# Mutating a minibinder against a DUF4326 domain-containing protein

The target is a DUF4326 domain-containing protein from Pseudomonadota.

Target sequence: MTPKRIQLRRARGWRMPENTVKVDRSTPWGNPFITGKHGTRAECVELYRGLMAGFICLTTFNADKQKAAREHVIHHIDELRGKNLACWCPPDAPCHADVLLEIANREETP

Starting binder: NKKEKYLKIKNELKELAEEVQEMEEKFVEKYIKEFKKNPSKEVEKKYEKIARKFIKIMVLLYKMIRKYEKRIKQ

Predicted starting complex, target first:
Amino acid sequence: MTPKRIQLRRARGWRMPENTVKVDRSTPWGNPFITGKHGTRAECVELYRGLMAGFICLTTFNADKQKAAREHVIHHIDELRGKNLACWCPPDAPCHADVLLEIANREETP
Amino acid sequence: NKKEKYLKIKNELKELAEEVQEMEEKFVEKYIKEFKKNPSKEVEKKYEKIARKFIKIMVLLYKMIRKYEKRIKQ
Repeated sequence: MTPKRIQLRRARGWRMPENTVKVDRSTPWGNPFITGKHGTRAECVELYRGLMAGFICLTTFNADKQKAAREHVIHHIDELRGKNLACWCPPDAPCHADVLLEIANREETP
Repeated sequence: NKKEKYLKIKNELKELAEEVQEMEEKFVEKYIKEFKKNPSKEVEKKYEKIARKFIKIMVLLYKMIRKYEKRIKQ
């Protein structure tokens, strides 16, 4: 089964599926780029993607948070391999969880 | 050939991104100096507006660079 993004819900009776890790802002996996403050949702996901590729954004004035987020991913990303990733974003909206899915499940062939 | 053209475009975009980042570095240095002298909301707002433009430019450049990286791999 291919790991996928799962939407967190507050509905009565909803339970997080097995083999699923929460990656919202309450966790160290959160996106340091804030929708509305640093850009649109799509722009903040693109900034996150750039961050994971090694690009620190200077003009958001939160480089320490960016470095911490990237350090967490570098050291812990294997924990997410083969796992579904849960966040609050609507299923059809861009989300930093999509970036995490790509990194965690990347095939490493030389 | 097509891959060679894509590589040239990608490299030009990377060079432009580096130039914009150099401008960002100078901009950040200027802001830090001015805010140290006058830690006011007026200084913050002045620099926030410009910072947002840099963010838009860099997002666009990174998206374009990634687009051409994908084309080269195909």

Every structure and outcome here comes from computational prediction, not from measurement.

## Around target Leu58 and Thr59

Q: In which direction do aspartate in place of binder Glu25, leucine in place of Ala51, asparagine in place of Phe54 and methionine in place of Ile55 push binding?

A: Sharply downward, by prediction. In the parent, meaning the best design so far, Glu25 touches target Leu58, Ala51 and Phe54 meet target Thr59, and Ile55 rests on target Leu47 and Thr60. The variant cannot be placed reliably. It may disrupt the fit around Thr59, but no mutation can be blamed alone.

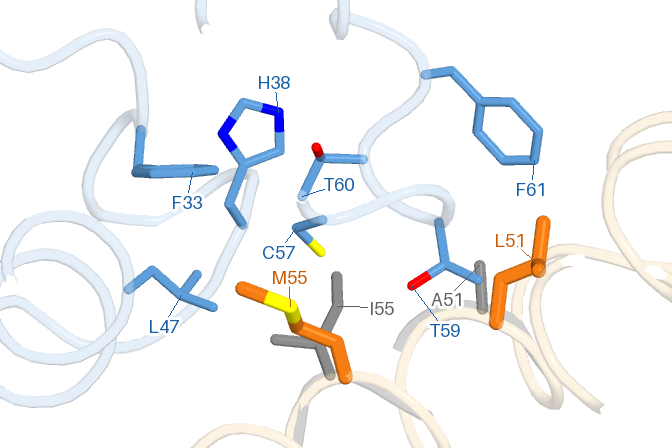
Methionine in place of Ile55 and leucine in place of Ala51, overlaid on the parent's pose near target Thr59 and Thr60, with old side chains gray, new ones orange and target residues blue. Throughout, dashed lines are the polar contacts of just the one model drawn; a bond that most other predictions lack is treated as absent in the text.

Q: With asparagine in place of Ala51, should we expect the binder to improve?

A: No, expect a decline. Both side chains touch target Thr59. Asparagine is larger and polar, yet gains no hydrogen bond, suggesting that this spot suits a small nonpolar group.

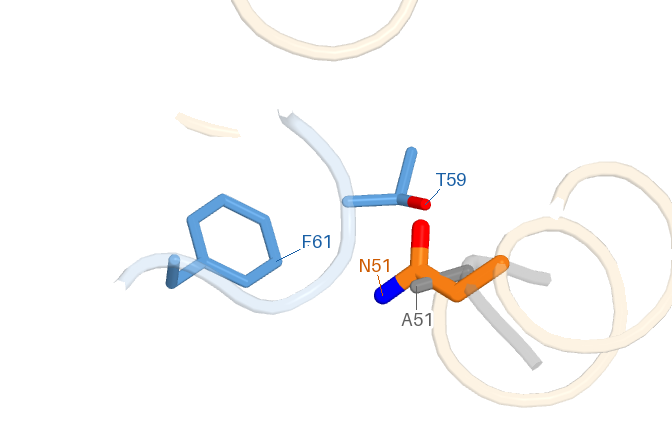
Asparagine in place of Ala51, with target Thr59 and Phe61.

Q: With aspartate in place of Ala51 and asparagine in place of Arg52, does the binder hold on any differently?

A: Yes, it is predicted to lose much of its hold. The parent's Ala51 meets target Thr59, while Arg52 has no steady partner. No dependable arrangement emerges for the variant, perhaps because burying a charge against Thr59 is costly.

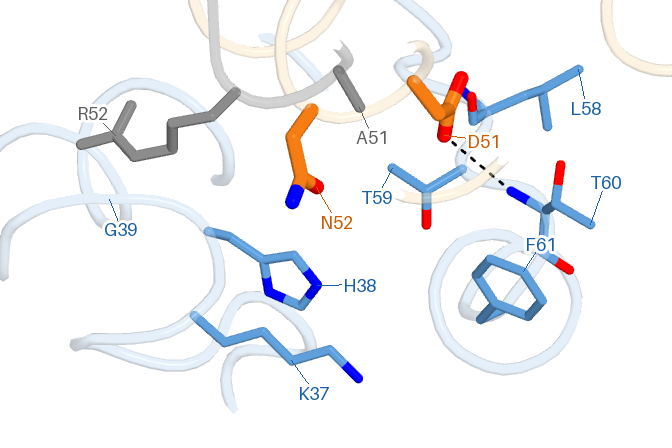
Aspartate in place of Ala51 and asparagine in place of Arg52, with target His38 and Thr59.

Q: Is the binder stronger or weaker with lysine in place of Glu24, threonine in place of Ala51, tyrosine in place of Arg52 and arginine in place of Val59?

A: Much weaker, as modelled. In the parent, Glu24 hydrogen-bonds to target Thr59, which Ala51 also touches, and Val59 lies against target Glu43, Glu46 and Leu47. The variant's placement is uncertain, so disturbance around Thr59 is only one possible cause.

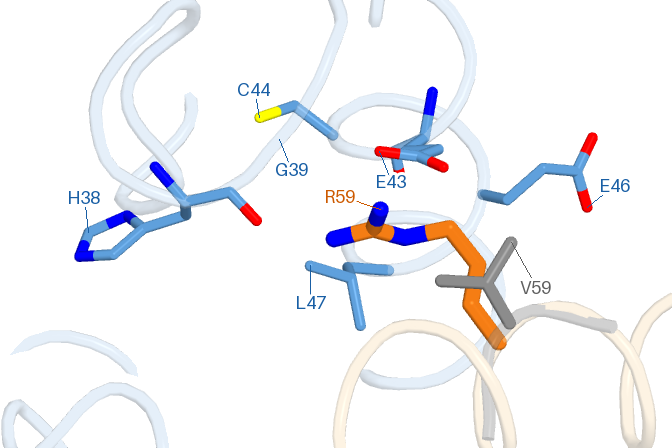
Arginine in place of Val59, overlaid on the parent's pose near target Glu43, Glu46 and Leu47.

Q: Could you check whether tryptophan in place of Glu25 and serine in place of Arg52 make a better binder?

A: They make a far poorer one, by prediction. Tryptophan touches target Leu58 as glutamate does, and binder position 52 has no steady contact either way. The contacts do not explain the drop.

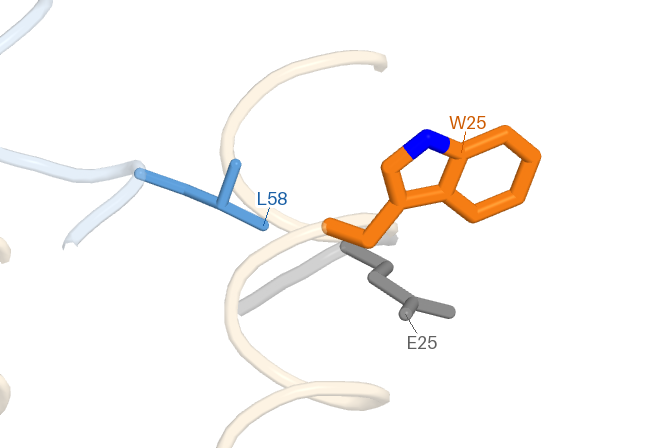
Tryptophan in place of Glu25, with target Leu58.

## The target helix and its neighboring loop

Q: Which way do arginine in place of Val59 and methionine in place of Arg66 push binding?

A: Nowhere; predicted binding stays put, and the parent is kept. Arg59 retains valine's contacts and adds salt bridges to target Glu43 and Glu46. Met66 gives up a bridge to target Glu46 but removes a like charge near target Arg49, packing there and on target Gly50 and Ala53. Binder Lys63 also gains a bridge to Glu46. Gains and losses may cancel.

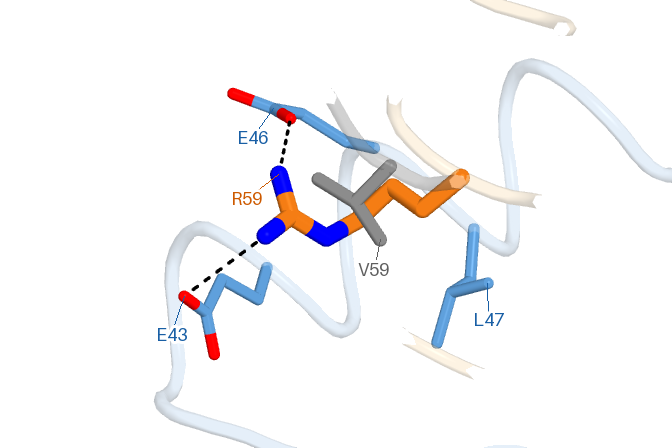
Arginine in place of Val59, with target Glu43, Glu46 and Leu47.

Q: Should we expect improvement from tyrosine in place of both Gln21 and Glu24, lysine in place of Arg52 and histidine in place of Lys56?

A: No, expect a steep decline. The parent's Gln21 and Lys56 only graze target Ile56 and Glu43, respectively, whereas Glu24 hydrogen-bonds to target Thr59. A bulky ring may fit poorly there, but the variant yields no trustworthy complex to inspect.

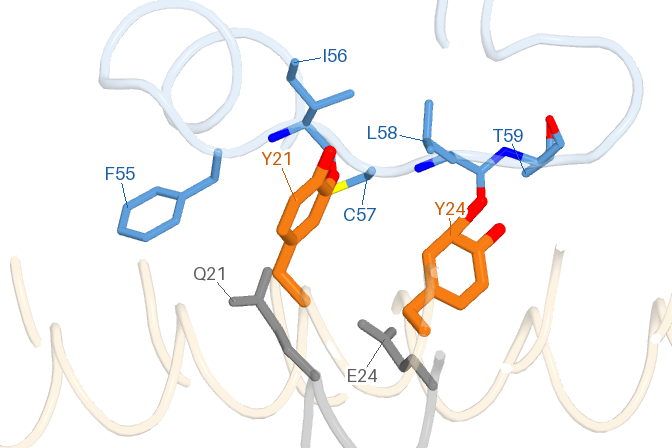
Tyrosine in place of Gln21 and Glu24, with target Ile56, Leu58 and Thr59.

Q: With arginine in place of Lys45 and lysine in place of Tyr47, does the binder's hold change?

A: Yes, it is predicted to hold on better, and this variant becomes the parent. Lys47 reaches target Phe61, whereas tyrosine has no steady contact. Binder position 45 stays off the interface. Lysine's long, flexible chain can lie along an aromatic ring, a plausible contribution, though the trial does not separate the mutations.

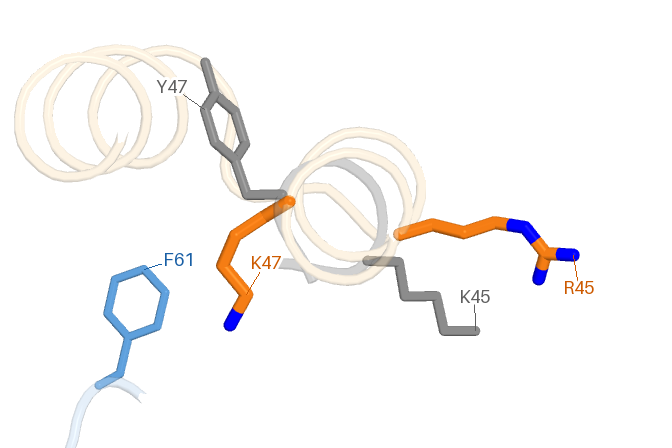
Lysine in place of Tyr47 and arginine in place of Lys45, with target Phe61.

## Around target Phe55 and Glu46

Q: Is the binder stronger or weaker with glutamine in place of Phe54, arginine in place of both Lys56 and Val59, and alanine in place of Tyr62?

A: Far weaker, by prediction. In this parent, Phe54 meets target Thr59, and Tyr62 covers target Leu47, Gly50 and Phe55. Removing both rings may strip away useful packing, although the variant cannot be positioned with confidence.

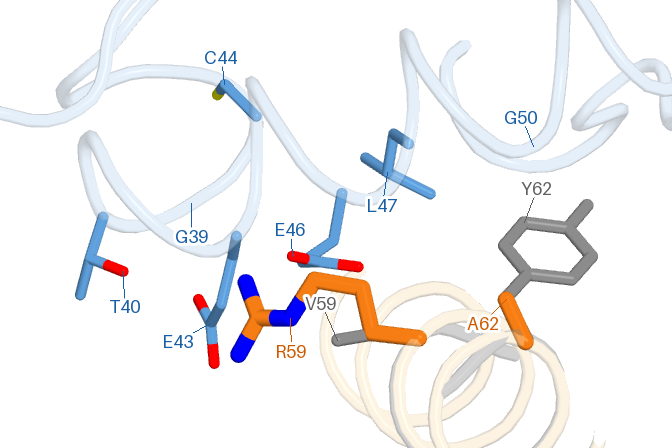
Arginine in place of Val59 and alanine in place of Tyr62, overlaid on the parent's pose near target Glu46, Leu47 and Gly50.

Q: Could you check whether leucine in place of Glu25, asparagine in place of Phe27, glycine in place of Ala51 and glutamate in place of Tyr62 improve on the parent?

A: They give a much poorer predicted binder, with no reliable placement. The parent's Phe27 and Ala51 both touch target Thr59. Glycine may loosen the binder's helix, and glutamate seems ill suited to the nonpolar patch around target Phe55.

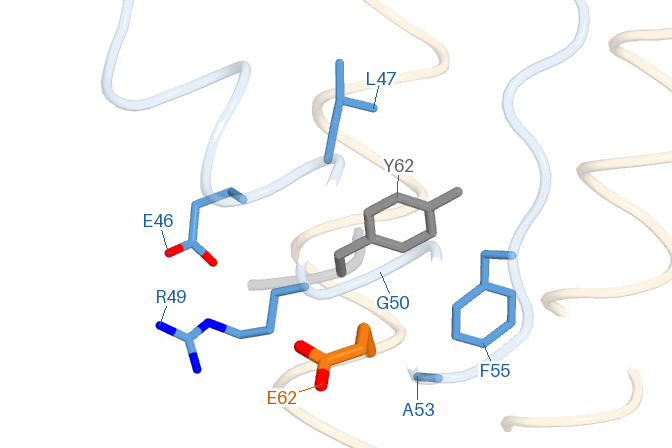
Glutamate in place of Tyr62, with target Leu47, Gly50 and Phe55.

Q: In which direction does leucine in place of Tyr62 push binding?

A: Upward, as computed, and Leu62 is carried forward. It keeps contact with target Gly50 and Phe55 but not target Leu47. Elsewhere, binder Phe27 reaches target Phe61, and Glu24 loses its hydrogen bond to target Thr59. A compact hydrophobic side chain may fit this patch better than tyrosine's hydroxyl-tipped ring.

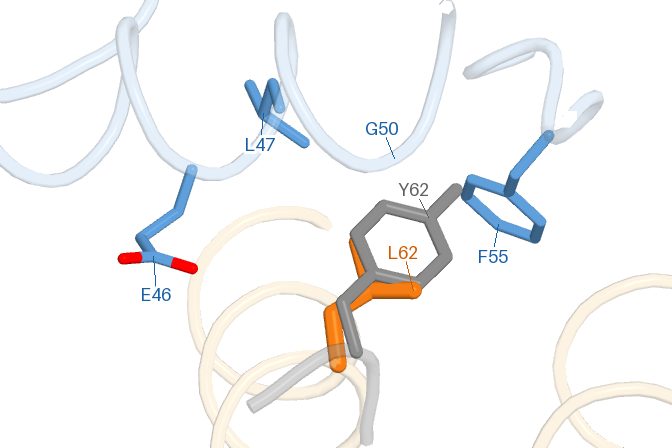
Leucine in place of Tyr62, with target Leu47, Gly50 and Phe55.

Q: If we introduce arginine in place of Lys63, should the binder improve?

A: No, expect no meaningful change, so the parent stays. Both long, positive side chains rest against target Glu46 and appear to do the same job.

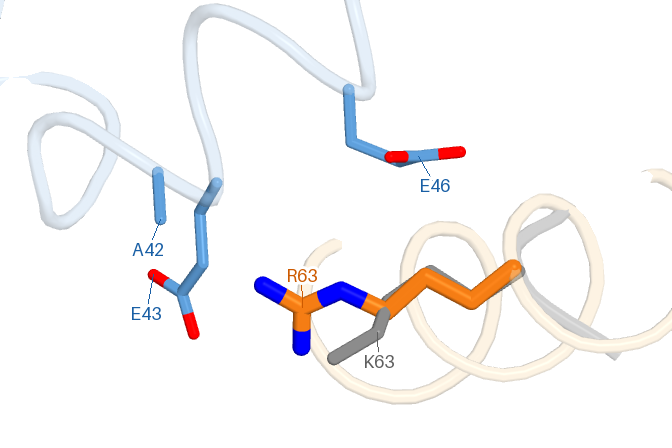
Arginine in place of Lys63, with target Glu43 and Glu46.

## Along the target loop from Phe55 to Phe61

Q: Does the binder hold on differently with leucine in place of both Gln21 and Lys47, isoleucine in place of Tyr31 and aspartate in place of Arg66?

A: Yes, its predicted hold falls sharply. Leu21 trades a hydrogen bond to the backbone of target Ile56 for packing on target Ile56 and Leu58. Target Phe61 loses contact with binder positions 27 and 47, and Ile31 only brushes it. Asp66 loses the salt bridge to target Glu46. These losses seem to outweigh the gains, which include a bridge from binder Lys56 to target Glu43.

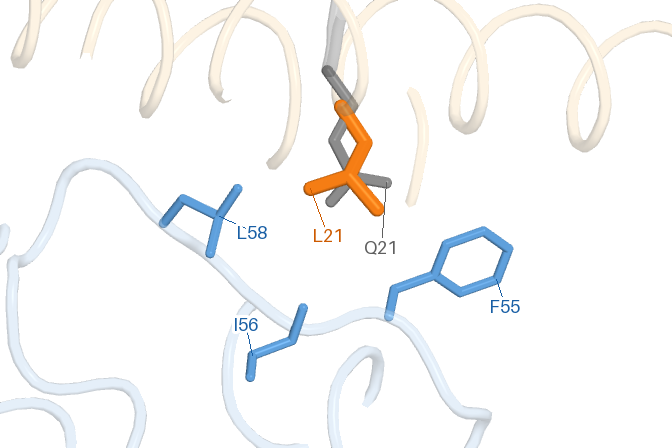
Leucine in place of Gln21, with target Ile56 and Leu58.

Q: Is the binder stronger or weaker with glycine in place of Glu24, aspartate in place of Glu25, tyrosine in place of Phe27 and arginine in place of Lys47?

A: Much weaker, as modelled. Asp25 still meets target Leu58, but Gly24 loses that contact and scarcely reaches target Thr59. Tyr27 leaves target Thr59 and Phe61, and Arg47 also leaves Phe61. New contacts from binder Val28 and Lys56 apparently cannot compensate.

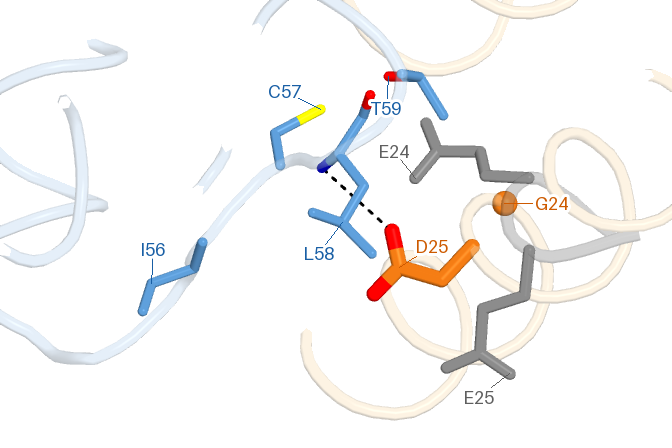
Aspartate in place of Glu25 and glycine in place of Glu24, with target Leu58 and Thr59.

Q: Could you check whether asparagine in place of Ile55 makes a better binder?

A: It makes a poorer one, by prediction. Isoleucine packs against target Thr60, while asparagine hydrogen-bonds to target Thr59 and the backbone of target His38. Those bonds may not repay the lost packing and the cost of taking an amide out of water.

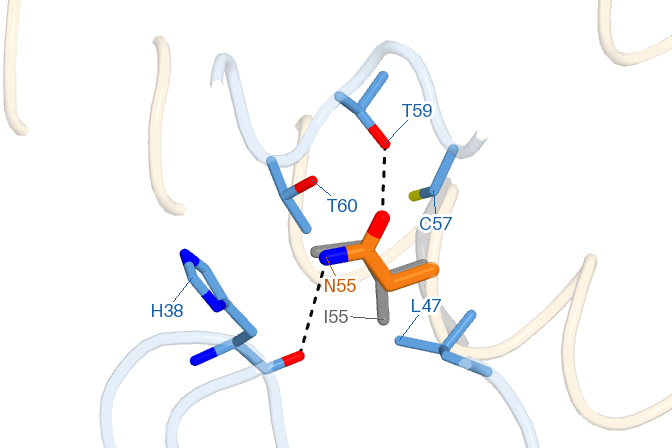
Asparagine in place of Ile55, with target His38, Thr59 and Thr60.

Q: Which way does binding move with glutamine in place of Glu25, threonine in place of Ile50, isoleucine in place of Met58 and arginine in place of Lys63?

A: Upward, by prediction, and all four mutations are kept. Ile58 reaches target Phe55, whereas methionine has no steady contact. Gln25 and Arg63 preserve contacts with target Leu58 and Glu46, respectively, and binder position 50 stays off the interface. Binder Glu24 regains its hydrogen bond to target Thr59 and adds bonds to the backbone of target Leu58 and Thr59. Arg63 alone changes little, so the other mutations probably contribute, but their shares are unknown.

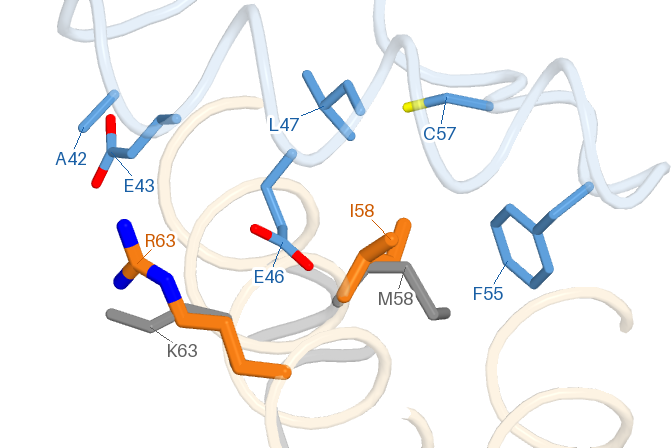
Arginine in place of Lys63 and isoleucine in place of Met58, with target Glu46 and Phe55.

## The whole interface

This variant is the best overall, predicted to bind far better than the start, with a confidently modelled interface. It carries Gln25, Arg45, Lys47, Thr50, Ile58, Leu62 and Arg63.

Final binder: NKKEKYLKIKNELKELAEEVQEMEQKFVEKYIKEFKKNPSKEVERKKEKTARKFIKIIVLLLRMIRKYEKRIKQ

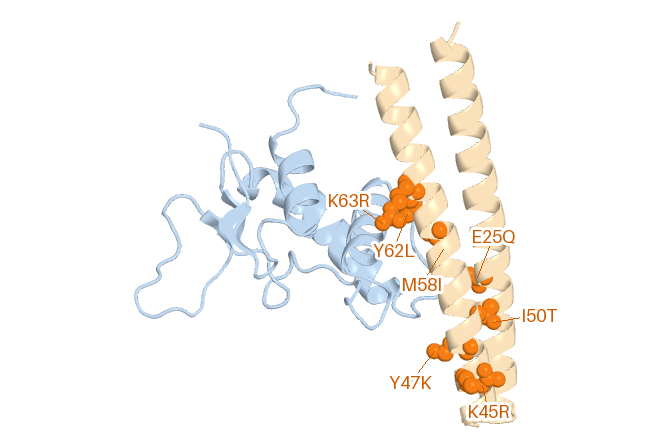
The final complex, with the target pale blue, the binder pale orange and side chains that differ from the start as orange spheres.

The predictions favor a binder that wraps the target loop from Phe55 to Phe61. Around target Thr59, they favor a hydrogen-bond acceptor at binder position 24, phenylalanines at 27 and 54, and a small alanine at 51. Hydrophobic Ile55 suits target Thr60, while aliphatic Ile58 and Leu62 suit target Phe55. Binder Val28, Tyr31 and Lys47 cover target Phe61, and Gln21 offers an amide to the loop's backbone.

Along the target helix, binder Val59 supplies packing, and positive side chains at 52, 63 and 66 complement target Glu43 and Glu46. Lysine and arginine serve about equally at 63.

The clearest things to avoid are asparagine at binder positions 51 and 55, each unfavorable alone. Combined mutations also caution against replacing Glu24, removing the rings beside target Thr59 or uncovering target Phe61. Extra hydrogen bonds and salt bridges do not by themselves ensure better predicted binding.